Client: How does a helical minibinder cover a site where greasy side chains lie among acids, bases and amides, which are costly to strip of water? The target is a virulence factor domain-containing protein from Actinomycetota.

Target: MSRRRTAELVVIWWRDIPAQVNAQLGRERHQIVLPERFQRAIDRAKRKAGITTAAADVAQWRRRSRPLTGDPAEAAAGEARRLEELYDRSRLARIAANGGHDPAGAESPHDTAPAASSPTPPSPEEIP

Starting binder: SESLKERINRIFNKIFETIDKLQKLMERMKRRPENGGDEEDEEEMKRLEKLYESYKEQFRELRAELDSQ

The two are predicted to dock like this:
Amino acid sequence: MSRRRTAELVVIWWRDIPAQVNAQLGRERHQIVLPERFQRAIDRAKRKAGITTAAADVAQWRRRSRPLTGDPAEAAAGEARRLEELYDRSRLARIAANGGHDPAGAESPHDTAPAASSPTPPSPEEIP
Amino acid sequence: SESLKERINRIFNKIFETIDKLQKLMERMKRRPENGGDEEDEEEMKRLEKLYESYKEQFRELRAELDSQ
């Protein structure tokens, strides 16, 4: 019998750099802050973009969520590992040098690399 | 009793709460008709920005401590 509510998986991004994975089902919460190299990439991206105020910095944070099924703890750990593998040091260095924007949209990504191909764009209703 | 990872998660939650407040405040200020500045909103913005920077420094210190294990 399946009576479980759908858990949510949320990834928190600064521009195109991920920072934390959250999975929640009811009162159960699993939060994984990604390794320090992600924070360093964000700091470098801010300098490259000329972002010098907290307001400009704060405006770049986004949440992307989706429903998930199964164990929230396993889902959070799996997503964190996937992001760590997908965003290796070389990729983070390129994104940081480009002000936090992933050039994969301007470059030719691998056909078999699905994860970075389409972060959900903002809802059309949020863009007047 | 509280692990270093738990402390890092707690400070990151404070950072993101502060981000949420700043984003909402900026949206409110953006929508307001041109009636002149609201001094209370500007003071709240400055307070939240200082808090954000303070939490970020604490986060960096905890992360460096974890990575030194």
């Amino acid at each position: 019998m399946s009576r479980r509510r759908t858990a949510e998986l949320v990834v928190i991004w600064w521009r195109d750099i991920p920072a934390q994975v959250n999975a929640q089902l009811g009162r159960e919460r699993h939060q994984i802050v990604l390794p320090e190299r992600f924070q360093r990439a964000i700091d470098r991206a801010k300098r490259k973009a000329g972002i010098t105020t907290a307001a400009a910095d704060v405006a770049q944070w986004r949440r992307r969520s989706r429903p998930l099924t199964g164990d929230p703890a396993e889902a959070a750990a799996g997503e964190a590992r996937r992001l760590e593998e997908l965003y290796d040091r070389s990729r983070l260095a390129r994104i940081a040098a480009n002000g936090g924007h992933d050039p994969a949209g301007a470059e030719s990504p691998h056909d078999t690399a699905p994860a970075a191909s389409s972060p959900t764009p903002p809802s059309p209703e949020e863009i007047p | 009793s509280e692990s270093l990872k738990e402390r890092i998660n707690r400070i990151f939650n404070k950072i993101f709460e502060t981000i949420d407040k700043l984003q909402k405040l900026m949206e409110r200020m953006k929508r307001r008709p041109e009636n002149g500045g609201d001094e209370e909103d500007e003071e709240e913005m400055k307070r939240l920005e200082k808090l954000y920077e303070s939490y970020k420094e604490q986060f960096r210190e905890l992360r460096a401590e974890l990575d030194s294990q």

Consultant: It has to balance nonpolar burial against polar pairing. All structures and binding effects here come from computation, not measurement. Each round is compared with the parent sequence, the best design so far.

Client: Binder L22, in the first helix, rests against target V58. What does L to F at position 22 do?

Consultant: Predicted binding is improved, and F22 enters the parent sequence. The ring reaches target A54 and A55 as well as V58, probably covering this nonpolar helical patch more fully.

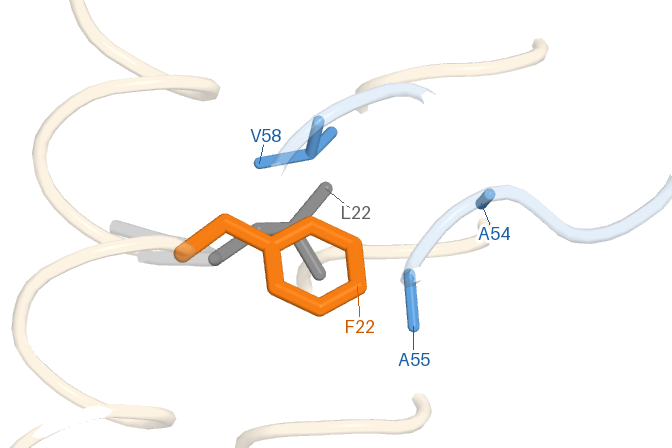
L to F at position 22, with the old side chain gray, the new one orange, and target A54, A55 and V58 blue. Dashes in these pictures mark polar contacts in a single prediction; the description keeps to bonds found in a majority of the models.

Client: And K to A at position 30, where the lysine has no lasting target contact?

Consultant: Predicted binding is unchanged, so K30 stays. Alanine finds no partner either, which likely explains it.

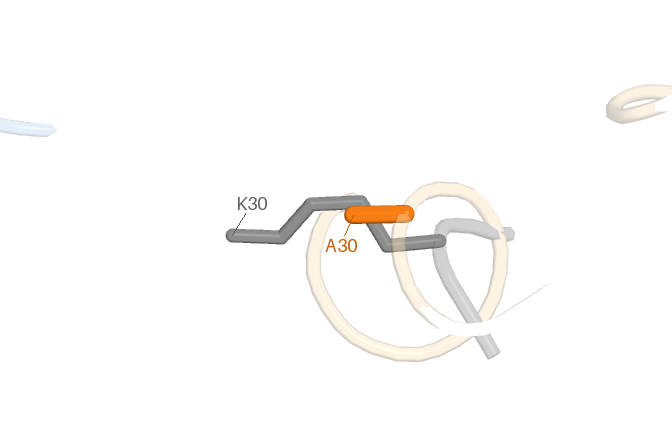
K to A at position 30, with no target residue nearby.

Client: Take N to Q at position 9, Q to M at position 23 and K to R at position 56. Binder N9 grazes the region around target Q31, Q23 hydrogen-bonds to the backbone of target V58 and W61, and K56 pairs with target D57.

Consultant: The modelled interface deteriorates, and the set is dropped. Q9 remains marginal, R56 switches to target Q39 and D43, and M23 loses the backbone bonds. That loss is a plausible cause, though it is not isolated.

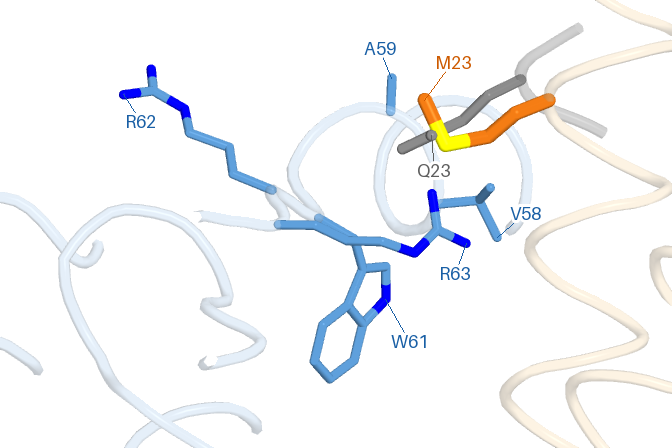
Q to M at position 23, beside target V58 and W61.

Client: Binder Y52, in the second helix, lies against target D57 and V58 and hydrogen-bonds to D57 and W61. What about Y to D at position 52?

Consultant: The design is predicted to bind far worse, so Y52 stays. Aspartate only brushes target A54. It probably leaves a gap while bringing negative charge near target D57.

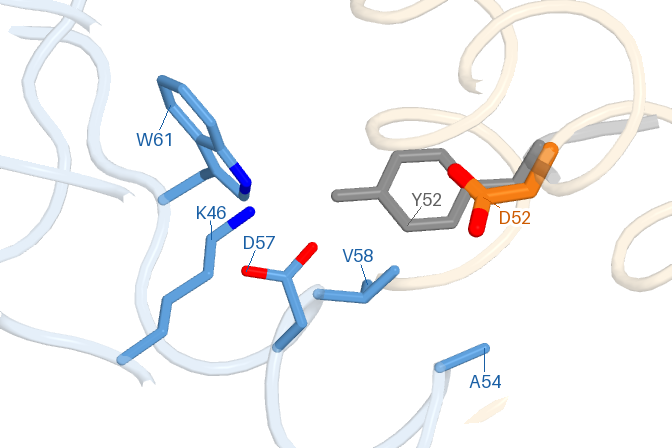
Y to D at position 52, with target A54, D57, V58 and W61.

Client: Consider Q to I at position 23, E to L at position 49 and D to F at position 67. Binder Q23 bonds to the target backbone, E49 touches target A54, and D67 sits near the like-charged target E36.

Consultant: Together they are predicted to impair binding, and none is kept. The binder shifts: I23 meets target W61, R62 and R63, L49 meets target A55 and V58, and F67 hardly reaches E36. Lost hydrogen bonds, including binder N13's to target Q31, may outweigh the new packing.

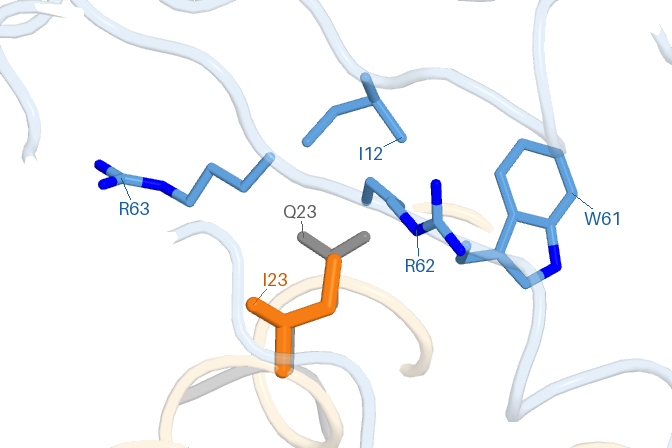
Q to I at position 23 near target W61, R62 and R63, with the old binder overlaid on the new pose.

Client: What of Y to F at position 52, removing the hydroxyl from the residue bonded to target D57 and W61?

Consultant: It is predicted to be harmless, though the parent sequence keeps tyrosine. Phenylalanine sits against target A54, D57 and V58 without those bonds. Set beside aspartate, this suggests that the ring matters more than the hydroxyl.

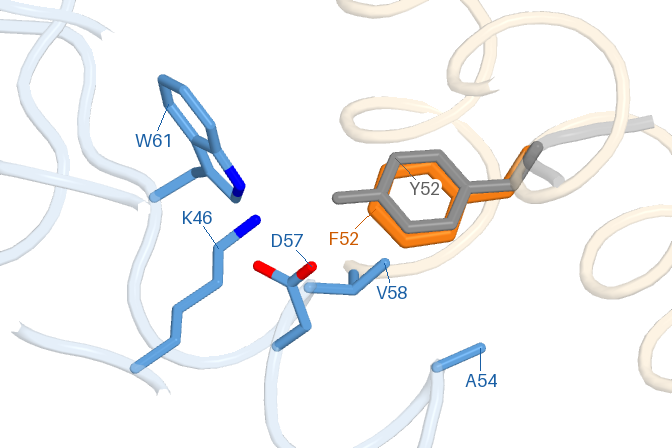
Y to F at position 52, with target A54, D57, V58 and W61.

Client: Binder R63 leans on target E36. How does R to N at position 63 fare?

Consultant: Predicted binding is about the same, and the replacement is not adopted. Asparagine still touches E36, so the positive charge seems dispensable.

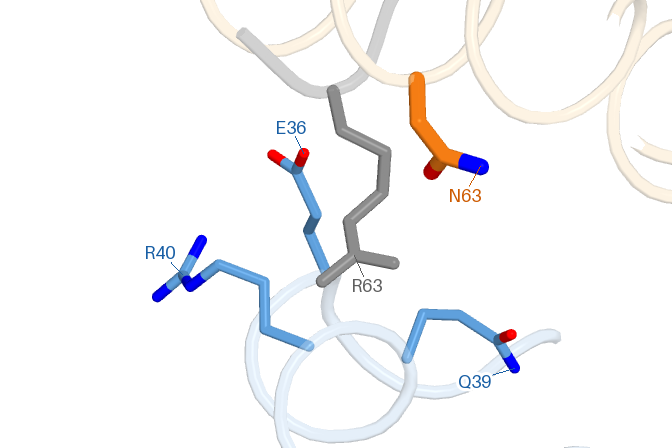
R to N at position 63, near target E36, Q39 and R40.

Client: And R to L at position 63, from that same contact with target E36?

Consultant: The modelled interface improves, and L63 is carried forward. Leucine contacts both E36 and Q39 on the target, probably fitting against the carbon stretches of these polar side chains.

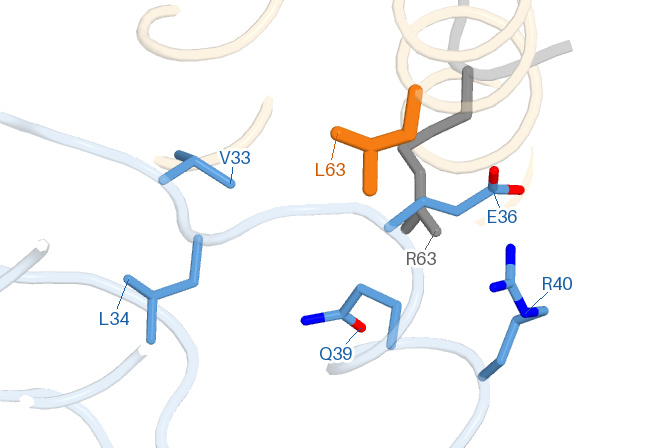
R to L at position 63, near target E36 and Q39.

Client: This round combines F to L at position 22, Q to I at position 23 and A to M at position 64. Binder F22 covers target A54, A55 and V58, Q23 holds the target backbone, and A64 skims target E36.

Consultant: Predicted binding is greatly reduced, so the parent sequence stands. M64 settles against E36, but L22 and I23 scarcely reach V58, and binder M26 loses it. Giving up the ring and the neighboring backbone bonds together likely loosens this end.

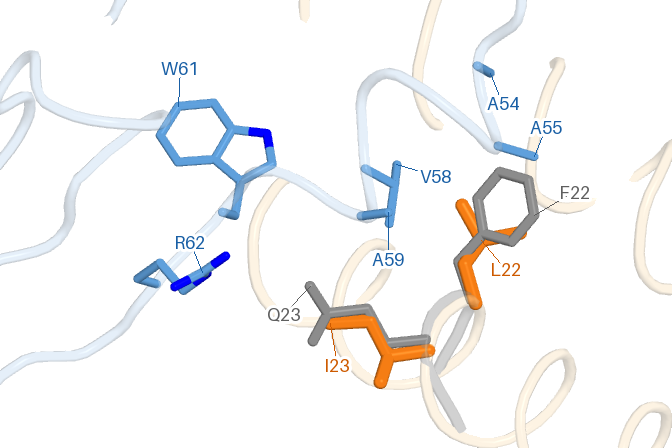
F to L at position 22 and Q to I at position 23, with target A54, A55, V58 and W61.

Client: Binder R60 forms a salt bridge with target D43, close to target K46. What follows from R to M at position 60?

Consultant: Predicted binding holds level, and R60 remains. Methionine touches target Q39 while binder K56 takes up the bridge to D43, which may compensate.

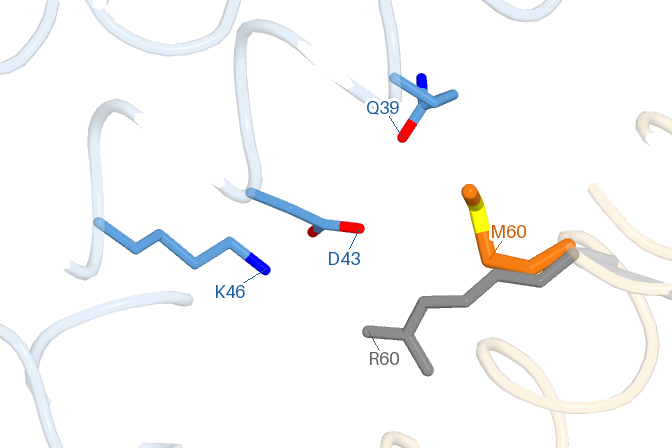
R to M at position 60, with target Q39, D43 and K46.

Client: What does K to A at position 30 do in the present parent sequence, where the lysine still lacks a steady target partner?

Consultant: It is again predicted to be harmless and is not kept. Alanine, too, stays out of the interface.

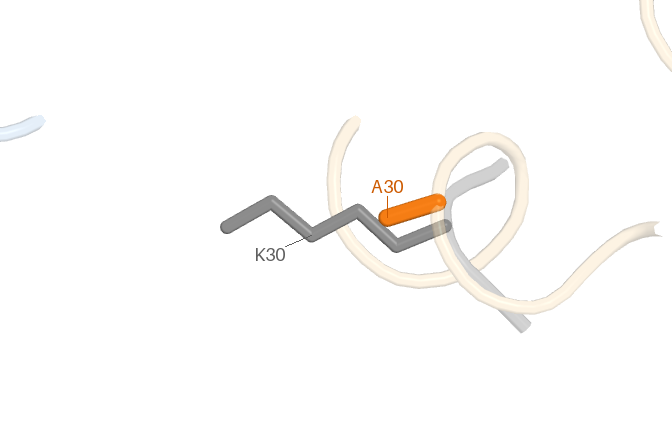
K to A at position 30, with no target residue in range.

Client: How about N to S at position 13, K to M at position 56 and D to E at position 67? Binder N13 hydrogen-bonds to target Q31, K56 bridges to target D57 near target K46, and D67 lies near target E36.

Consultant: This design is predicted to bind better and becomes the parent sequence. S13 and M56 make only glancing contacts, while E67 now rests on E36 despite their like charges. Less repulsion from K46 or the added packing could be responsible, but no single replacement can be credited.

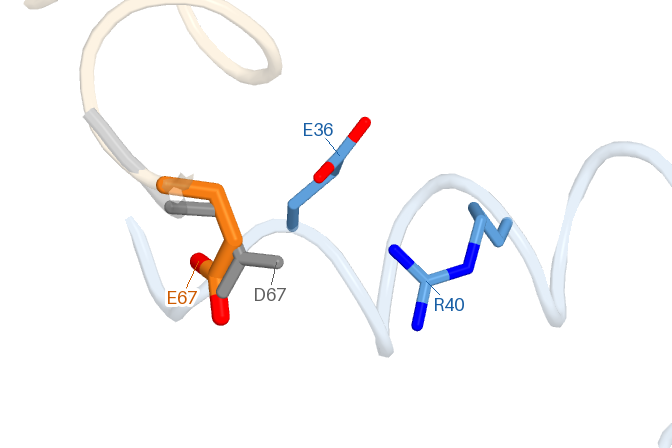
D to E at position 67, beside target E36 and R40.

Client: Next come I to V at position 15, F to L at position 16 and I to V at position 19. Binder I15 has no stable target contact, F16 touches target I12 and R63, and I19 touches target W61.

Consultant: Predicted binding is essentially unchanged, and none is retained. V15 stays clear of the target, L16 keeps only I12, and V19 touches target V58 alongside W61. Small gains and losses may cancel.

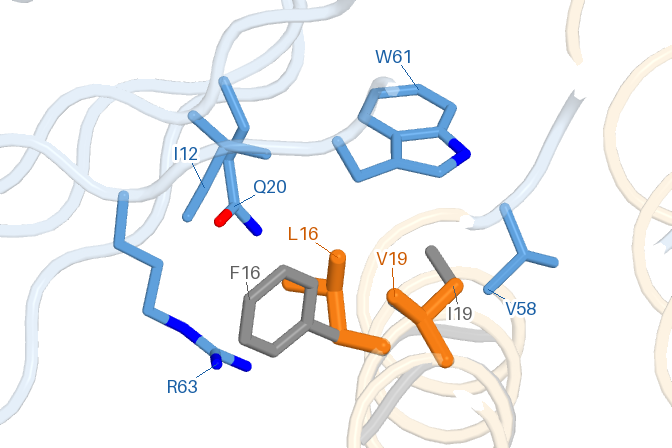
F to L at position 16 and I to V at position 19, with target I12, V58, W61 and R63.

Client: Does E to R at position 49 matter, reversing the charge beside target A54?

Consultant: The modelled interface is no better or worse, so E49 stays. Arginine also touches A54, suggesting a contact indifferent to charge.

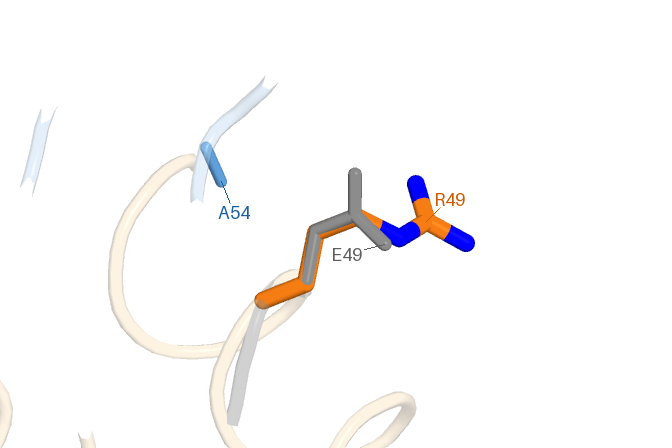
E to R at position 49, beside target A54.

Client: Binder F59 spans target V33 and Q39. What happens with F to L at position 59?

Consultant: It is predicted to be harmful and is discarded. Leucine keeps Q39 but loses V33, and binder F12 loses target I12. The ring's reach seems necessary to span the target's strand and helix.

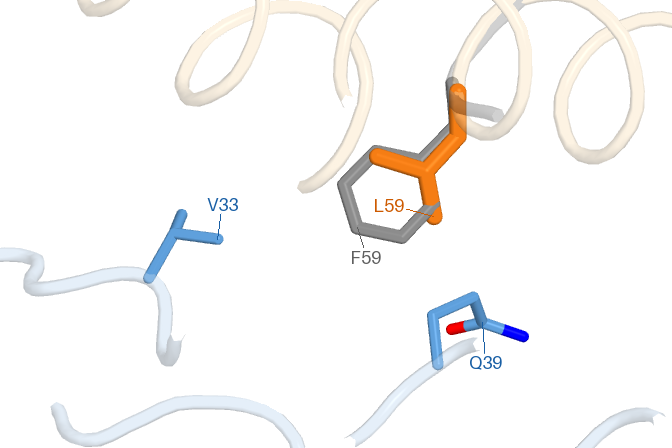
F to L at position 59, with target V33 and Q39.

Client: And I to V at position 19, E to K at position 42 and S to A at position 54? Of these binder residues, only I19 steadily touches the target, at W61.

Consultant: Predicted binding is unchanged, as is the parent sequence. V19 again meets target V58 and W61, apparently an adequate substitute, and the other two gain no partners.

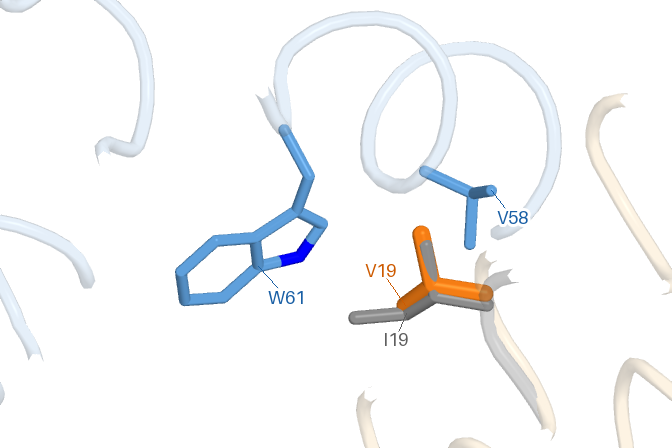
I to V at position 19, with target V58 and W61.

Client: What about I to V at position 8, E to A at position 27 and E to S at position 49? Binder I8 touches target V33, E27 has no regular target contact, and E49 touches target A54.

Consultant: The set is predicted to be harmless, but is not carried forward. V8 holds V33, A27 stays unengaged, and S49 nearly lets go of A54, a contact that probably contributes little.

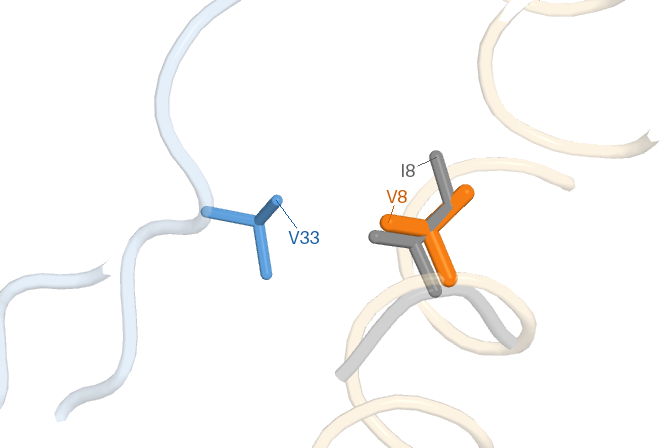
I to V at position 8, beside target V33.

Client: Binder R60 both lies against target D43 and pairs with its charge. What does R to K at position 60 do?

Consultant: The design is predicted to bind about as well, and arginine stays. Lysine preserves the salt bridge, although the earlier methionine result suggests that this position need not supply it.

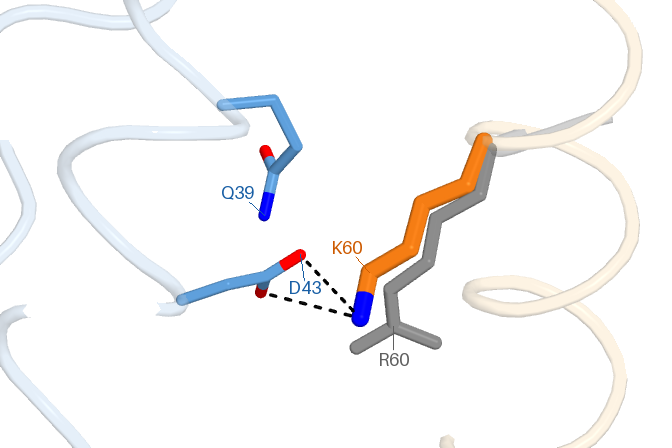
R to K at position 60 near target Q39 and D43, with the old binder overlaid on the new pose.

Client: Which design comes out best overall?

Consultant: The one carrying S13, F22, M56, L63 and E67, which is predicted to bind far better than the start, with a confidently modelled interface.

Final binder: SESLKERINRIFSKIFETIDKFQKLMERMKRRPENGGDEEDEEEMKRLEKLYESYMEQFRELLAELESQ

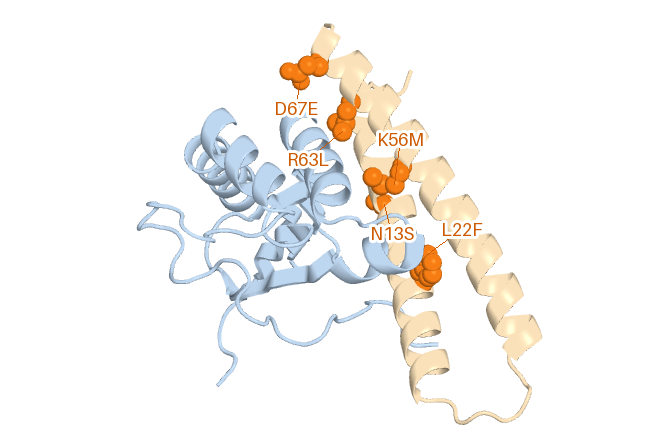
The final complex, with the target pale blue, the binder pale orange and the changed side chains as orange spheres.

Client: So what does this target want from a binder?

Consultant: The predictions favor aromatic rings at three binder positions: 22 over target A54, A55 and V58, 52 against target D57 and V58, and 59 across target V33 and Q39. They also favor leucine at binder position 63, even against polar neighbors. Binder Q23 looks worth keeping for its backbone hydrogen bonds, though it is only ever replaced in combination. Binder F12 and M26 add nonpolar contacts whose importance is untested.

There is more latitude at binder positions 49 and 60, and smaller nonpolar residues are tolerated at 8, 16 and 19 in the combinations tried. Individual salt bridges appear replaceable. The predictions argue against aspartate at binder position 52, leucine in place of the rings at 22 or 59, and probably a nonpolar residue at 23.